The target, a VRR-NUC domain-containing protein from Spirochaetia: MEASFEGFTEEQKEEYKRCARLVHQAFLRAEPISGGFRLYLNAGRPSTDAPVSQVDGRTDFLLTKQDLQSFARLEMKACPFLTLTPAEKQETLILDMVESPEAQGFLQSHLKSYGYL

The starting binder, a 122-residue nanobody (VHH): ELQLVESGGGLVQAGGSLTVSCAASGFTFRLFEMGWSRQAPGKERELVAGITKDGSTNYADTVKGRFTISRDNAKNTLYLQMNSLKPEDTAMYYCARIVTESLDPSKRSFYWGQGTQVTVSG

The predicted pose of the binder on its target:
């Protein structure tokens, strides 16, 4: 089972790259769930008592729920053997990632390659 | 929820030593590069020490040889040992979690806590 970007427009590829970068920047931790993993993602600016992250002199981009929804839609288009379910919990976004039985093992390898496991 | 809580700051005499600590929670500490930044009144924040997930270290020239960064992944704790302190080391010191962008490895984002004040007199 492999990701396929066949059929993506150039606009979709750029949106996917943008959203994937935001997810990666927001990543906090992953935990196992039935059939896959739950990702916990930082969604908000910290309180005024905690400085915000900085990227090369810019205020960084923060992941929104809408960005996560766009990521999930495009990721499932590339990987139809996955079911991605975004959710919001307090100040944290959650992405549940479940793989079909035929794709068992894909998420373990995929998330490890990104440094999430 | 992501938290970085610094402690151990205080007042020391020039030439003295101090260790500051950072307790991390809400993320998988061992998977991240960590660092210490500082900000003196009226100055921009600067990264003074960094440590990779594999333990490799780097330092700003202004602190090299005097400061030592270390991490304890079992305790989710980051340390900065500061020796031979000078008045110009006076600053708020911040623990930093560092994420290198996947699409541009020359760019990094930082998340840091509330800081701990270090004041060097004399």
């Amino acid at each position: 089972m492999e990701a396929s970007f066949e059929g993506f427009t150039e606009e979709q590829k750029e949106e996917y790259k943008r959203c994937a970068r935001l997810v990666h920047q927001a990543f906090l931790r992953a935990e196992p769930i039935s059939g896959g993993f739950r990702l916990y993602l930082n969604a908000g600016r910290p309180s005024t008592d905690a400085p915000v992250s900085q990227v090369d002199g810019r205020t960084d981009f923060l992941l929104t729920k809408q960005d996560l929804q766009s990521f999930a839609r495009l990721e499932m288009k590339a990987c139809p053997f996955l079911t991605l379910t975004p959710a919001e919990k307090q100040e944290t976004l959650i992405l549940d990632m479940v793989e079909s039985p035929e794709a068992q093992g894909f998420l373990q390898s995929h998330l490890k390659s990104y440094g999430y496991l | 929820e992501l938290q970085l809580v610094e402690s151990g700051g205080g007042l020391v005499q020039a030439g003295g030593s101090l260790t500051v600590s950072c307790a991390a929670s809400g993320f998988t500490f061992r998977l991240f590069e960590m660092g210490w930044s500082r900000q003196a009144p009226g100055k921009e924040r600067e990264l003074v020490a960094g440590i990779t997930k594999d333990g490799s270290t780097n330092y700003a020239d202004t602190v090299k040889g005097r400061f030592t960064i270390s991490r304890d992944n079992a305790k989710n704790t980051l340390y900065l040992q500061m020796n031979s302190l000078k008045p110009e080391d006076t600053a708020m010191y911040y623990c930093a979690r560092i994420v290198t962008e996947s699409l541009d490895p020359s760019k990094r984002s930082f998340y840091w806590g509330q800081g701990t004040q270090v004041t060097v007199s004399g």

The site centred on a target helix carrying Lys17, Arg21, His24 and Gln25, followed by Phe27 and Leu28. The binder's CDR3 loop lay along that helix, while CDR1 met target Phe27, Leu28 and Tyr116. Numbering is sequential along each chain and follows no antibody scheme.

Every structure and binding effect here was computed, not measured. Each mutant was built on and compared with the best design so far, which I call the template.

## Mutant 1

Glu101 to Tyr with Ser109 to Gln: predicted binding deteriorated versus the template. In CDR3, Glu101 had rested against target Arg21, and Ser109 against target Gln25. The mutant could not be placed reliably, so its contacts were unknown. Removing a negative charge beside an arginine may have hurt, though the longer side chain at 109 could also have contributed.

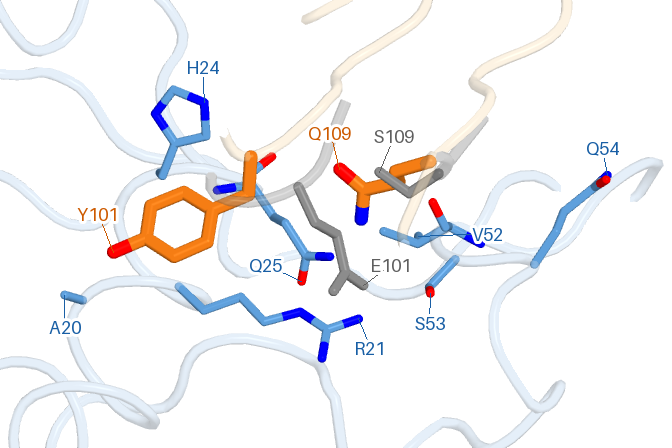
Glu101 to Tyr and Ser109 to Gln near target Arg21, His24 and Gln25, with old side chains gray, new ones orange and target residues blue. Dashes in these pictures mark polar contacts in a single prediction; the description keeps to bonds found in a majority of the models.

## Mutant 2

As I read the prediction, Glu101 to His with Tyr111 to Arg was a large loss for binding. Tyr111 had leaned on target Pro46, a common pairing of rings, and Glu101 on target Arg21. No dependable pose emerged. I suspect that dropping an acid and adding a base suited this arginine-bearing site poorly.

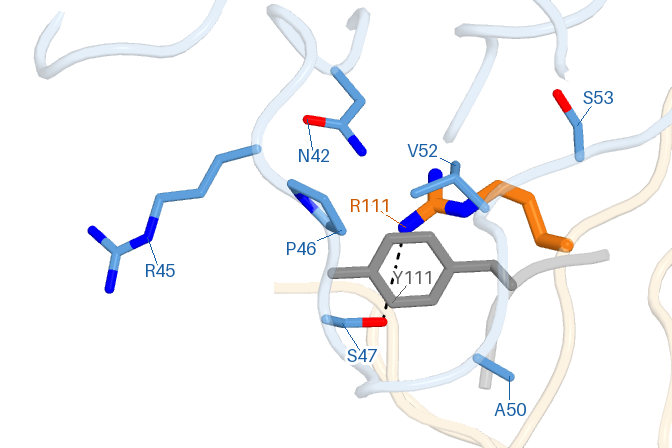
Tyr111 to Arg, with target Asn42, Arg45 and Pro46.

## Mutant 3

Once Arg97 to Val and Arg108 to Tyr were introduced, the binder was predicted to bind far more loosely. Arg97 had hydrogen-bonded to the backbone of target Phe27, whereas Arg108 only grazed target Val55 and Asp56. The new pose was uncertain, but a valine side chain cannot donate that hydrogen bond, which offers one explanation.

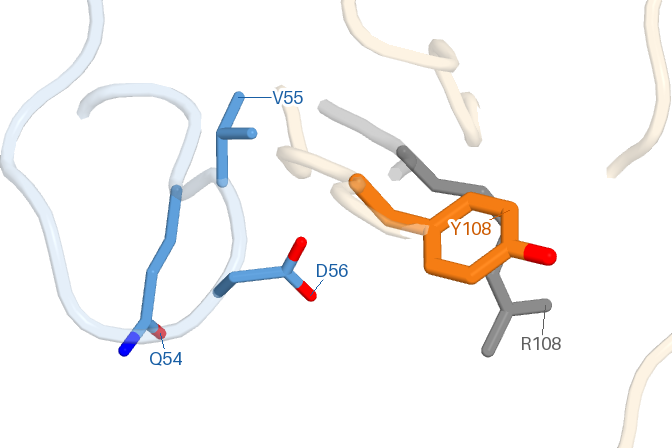
Arg108 to Tyr, laid onto the template's pose beside target Gln54, Val55 and Asp56.

## Mutant 4

After Leu31 to Tyr and Tyr111 to Gly, the expected grip was much weaker than the template's. Leu31 in CDR1 had sat against target Tyr116, and Tyr111 against target Pro46. Enlarging one side chain while deleting the other may have disturbed two separate patches, although there was no trustworthy pose to check.

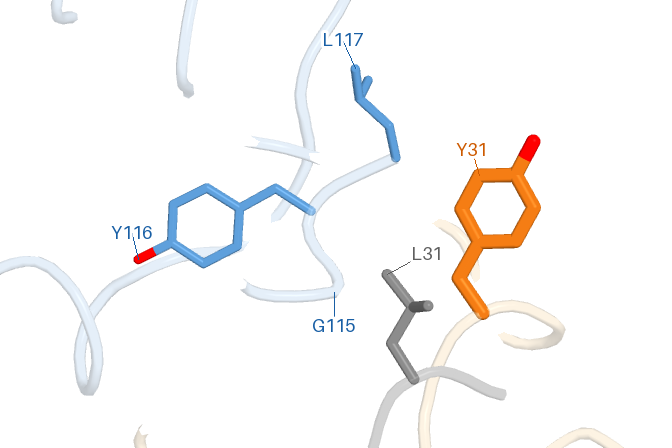
Leu31 to Tyr, with target Gly115, Tyr116 and Leu117.

## Mutant 5

With Glu101 to Asp and Ser102 to Pro, the binder's modelled hold tightened greatly. Glu101 had merely lain against target Arg21, but Asp101, one methylene shorter, formed a salt bridge with it. Pro102 kept serine's contact with target His24.

The shorter acid may have placed its charge better, and proline, which restricts the backbone, may have steadied the loop. Neither could be credited alone. This mutant replaced the starting design as the template.

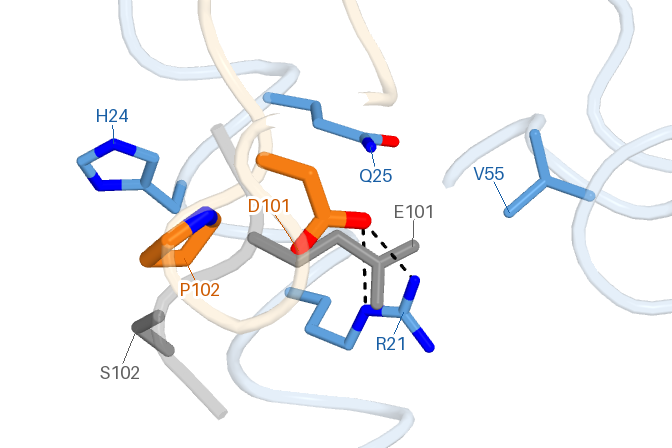
Glu101 to Asp and Ser102 to Pro, with target Arg21 and His24.

## Mutant 6

Ser109 to His with Phe110 to His: computed binding fell below that of the new template. Ser109 had only brushed target Gln25, while His109 hydrogen-bonded to it and also met target Val55. Position 110, previously without a steady partner, gained a backbone hydrogen bond to target Gln54. However, Leu31 lost its contact with target Leu117, so gains in CDR3 may have come at CDR1's expense.

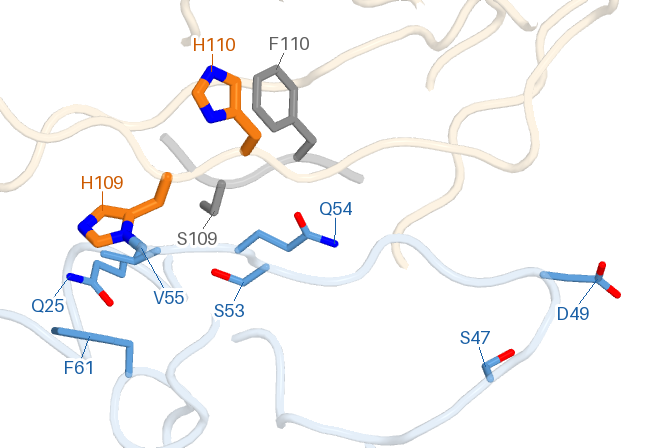
Ser109 to His and Phe110 to His, with target Gln25, Gln54 and Val55.

## Mutant 7

To my eye, Leu31 to Thr with Asp104 to Phe was a heavy predicted loss. Leu31 had nestled against target Tyr116 and Leu117, while Asp104 in CDR3 had no lasting target contact. The mutant's placement was unresolved. Threonine, being shorter and more polar, would probably cover that hydrophobic pair less well.

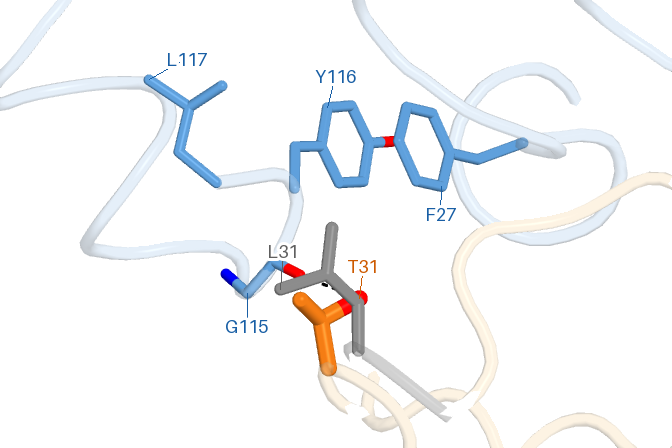
Leu31 to Thr, with target Phe27, Tyr116 and Leu117.

## Mutant 8

With Leu31 to Ile and Arg97 to Met in place, the modelled binder bound much more loosely. Ile31 contacted target Phe27 instead of Tyr116 and Leu117. Arg97 had lightly touched target Gln25, Phe27 and Leu28, and Met97 skimmed only the last.

The pose shifted, bringing Tyr111 onto target Pro46 and taking Leu103 off target Lys17. Either isoleucine's different branching or the loss of arginine's polar tip could have moved it.

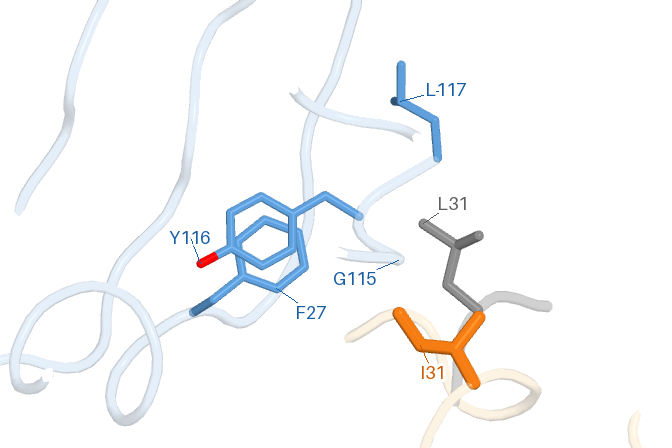
Leu31 to Ile, with target Phe27, Tyr116 and Leu117.

## Mutant 9

Once Leu31 to Trp and Arg108 to Phe were made, the predicted grip was far looser than the template's. Arg108 had no stable target partner in this template, and the mutant gave no credible pose. Tryptophan may have been too bulky for leucine's place against target Tyr116 and Leu117, though Phe108 could also have altered CDR3.

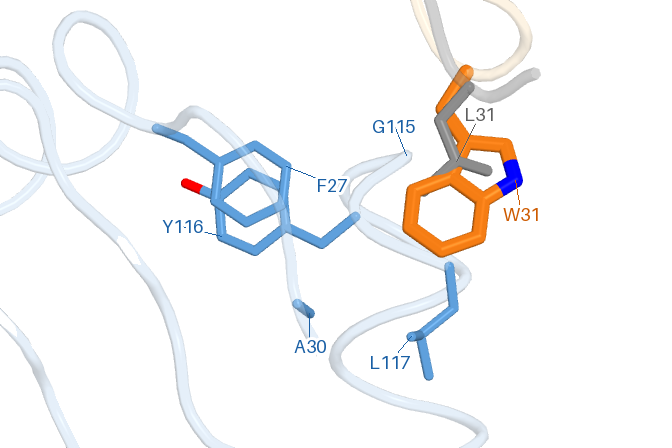
Leu31 to Trp, with target Phe27, Ala30, Tyr116 and Leu117.

## Mutant 10

With Lys107 to Trp and Ser109 to Tyr, the computed hold was about unchanged. Lys107 in CDR3 had contacted target Val55 and salt-bridged to target Asp56, but also sat near the like charge of target Arg21. Trp107 only grazed target Arg58. Tyr109 expanded serine's light touch into packing against target Gln25, Val55 and Phe61. Gains and losses may have cancelled, and the template stayed.

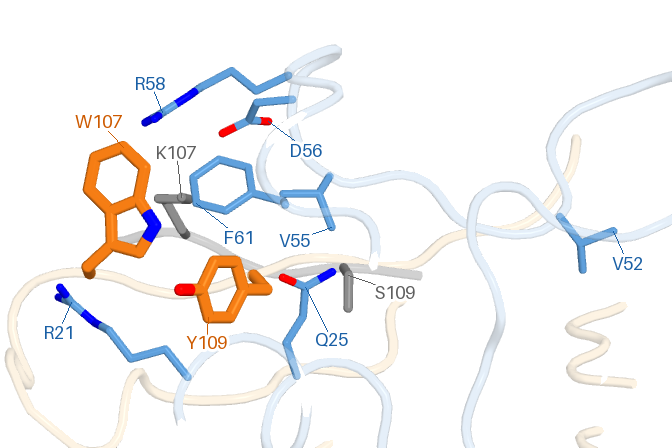
Lys107 to Trp and Ser109 to Tyr, with target Gln25, Val55, Arg58 and Phe61.

## Mutant 11

Gly26 to Arg with Arg30 to Glu: predicted binding declined. In CDR1, position 26 barely reached target Leu28 before or after, and Glu30 gave up arginine's faint contact with target Leu117. The pose moved, and Leu31 also came off target Leu117. These peripheral residues may therefore have helped to position the loop.

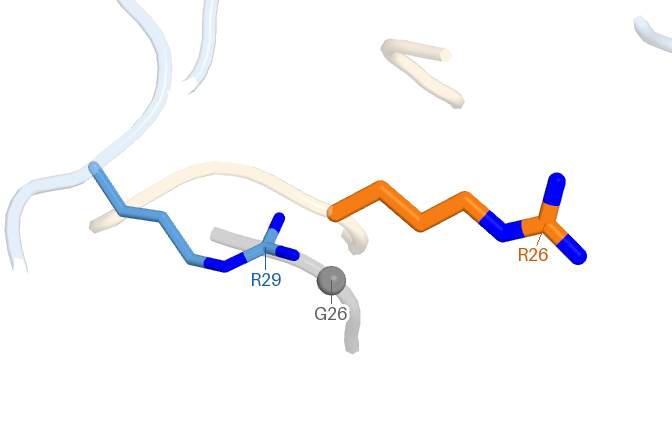
Gly26 to Arg, with target Arg29.

## Mutant 12

I read Thr28 to Ile with Lys107 to Tyr as a major loss in computed binding. Thr28 had shared a backbone hydrogen bond with target Leu28, and Lys107 a salt bridge with target Asp56. Isoleucine could in principle keep the backbone bond, and mutant 10 had lost the salt bridge at no net cost. Without a reliable pose, the contacts left this result unexplained.

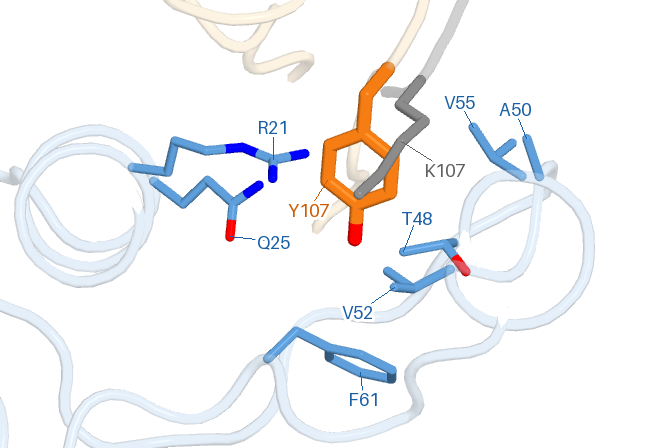
Lys107 to Tyr, laid onto the template's pose near target Arg21, Gln25 and Val55.

## Mutant 13

Carrying Leu31 to Asn and Phe110 to Asn, the binder was expected to bind far more weakly. No convincing complex emerged. A polar amide seemed a poor replacement for leucine against target Tyr116 and Leu117. Phe110 had made no steady target contact, but might have supported CDR3 from within.

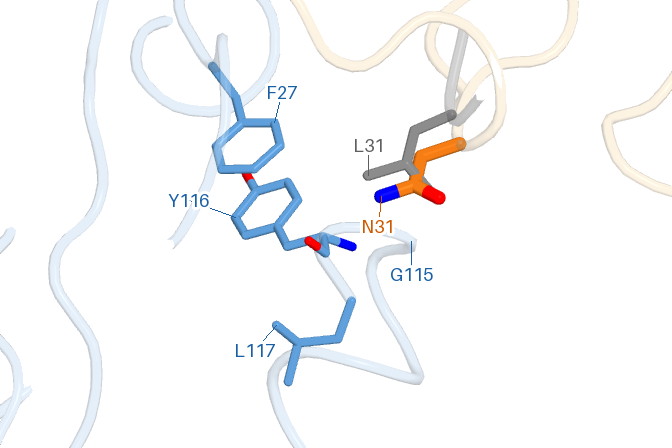
Leu31 to Asn, with target Phe27, Tyr116 and Leu117.

## Mutant 14

After Leu31 to Lys and Thr100 to Ser, the modelled grip was much looser than the template's. Thr100 in CDR3 had only just reached target His24, and the new contacts could not be assigned. My main suspect was the charge introduced where leucine had met target Tyr116 and Leu117, though its effect was not isolated.

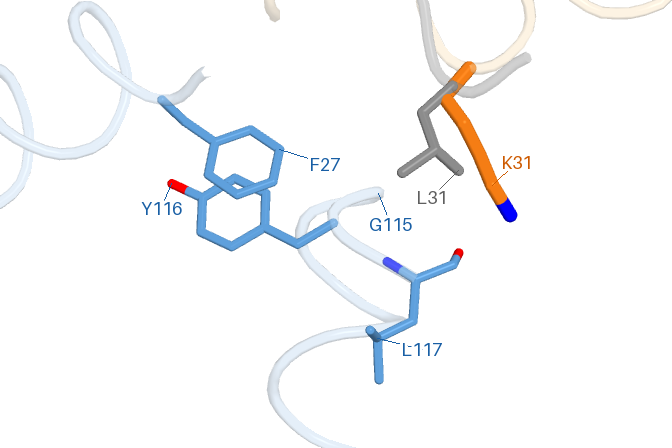
Leu31 to Lys, with target Phe27, Tyr116 and Leu117.

## Mutant 15

With the binder's Phe27 to Tyr and Asp101 to Gly, the predicted hold loosened sharply. Binder Phe27 had pressed against target Leu28, and Asp101 had paired with target Arg21. The pose was unsettled, but glycine cannot form that salt bridge and probably made CDR3 floppier. The added hydroxyl at 27 may also have mattered.

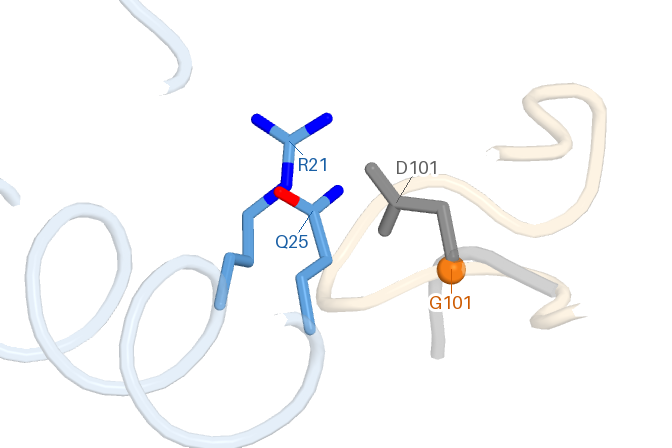
Asp101 to Gly, laid onto the template's pose beside target Arg21 and Gln25.

## Mutant 16

Arg30 to Ile with Asp101 to Glu: modelled binding deteriorated steeply. Ile30 lost arginine's marginal contact with target Leu117. Yet Glu101 kept the salt bridge and packed against target Arg21 and Val55, while Pro102 gained target Tyr114 and binder Trp112 gained target Pro51. The contacts did not explain the drop, a reminder that more contact need not mean a better design.

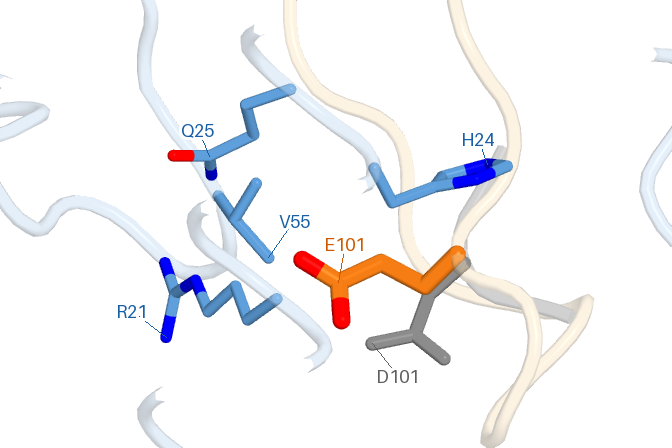
Asp101 to Glu, with the old binder laid onto the new pose near target Arg21 and Val55.

## Mutant 17

The way I saw it, Leu103 to Phe with Lys107 to Leu was a gain for predicted binding. Leu103 had lain on target Lys17 and Arg21, and Phe103 covered target Ala20 as well. Leu107 made no steady contact, giving up target Val55 and Asp56 but also removing a positive charge near target Arg21.

Broader coverage of the helix, reduced repulsion or both could account for the result. Both mutations were kept.

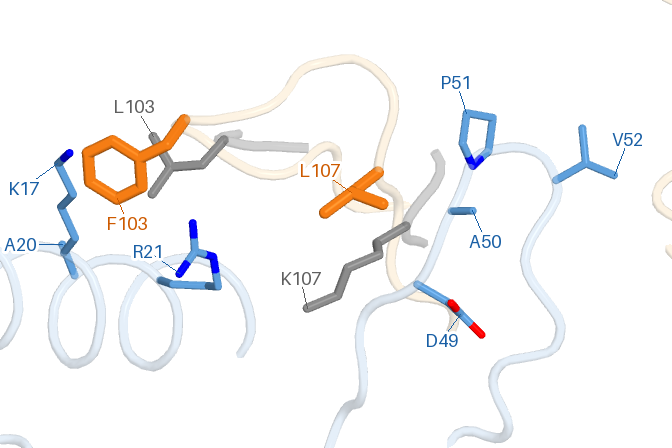
Leu103 to Phe and Lys107 to Leu, with target Lys17, Ala20 and Arg21.

## What this target wants

Mutant 17 was the best design overall, predicted to bind far better than the start, and it carried Asp101, Pro102, Phe103 and Leu107: ELQLVESGGGLVQAGGSLTVSCAASGFTFRLFEMGWSRQAPGKERELVAGITKDGSTNYADTVKGRFTISRDNAKNTLYLQMNSLKPEDTAMYYCARIVTDPFDPSLRSFYWGQGTQVTVSG

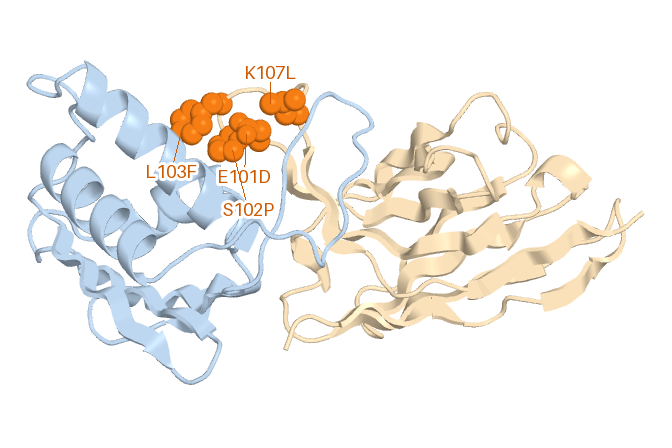
The whole final complex, with the target pale blue, the binder pale orange and the side chains changed from the start as orange spheres.

Along the target helix, the predictions favored a short acid at binder position 101 for target Arg21, proline at 102 against target His24, and an aromatic ring at 103 over target Lys17, Ala20 and Arg21, together with uncharged leucine at 107. These arrived in pairs, so their individual shares stayed unknown. Around them, Val99 and Thr100 met target His24, Ser109 rested on target Gln25, and Arg97 and Tyr111 hydrogen-bonded to the target backbone.

In CDR1, they favored keeping the existing fit: binder Phe27 and the Thr28 backbone against target Leu28, Phe32 against target Phe27, and a medium-sized hydrophobic Leu31 against target Tyr116 and Leu117.

I would avoid replacing Leu31, Arg97 or Tyr111, or removing the acid at 101. Every mutant that did so was predicted to bind worse, even with isoleucine at 31, although each also carried a second mutation.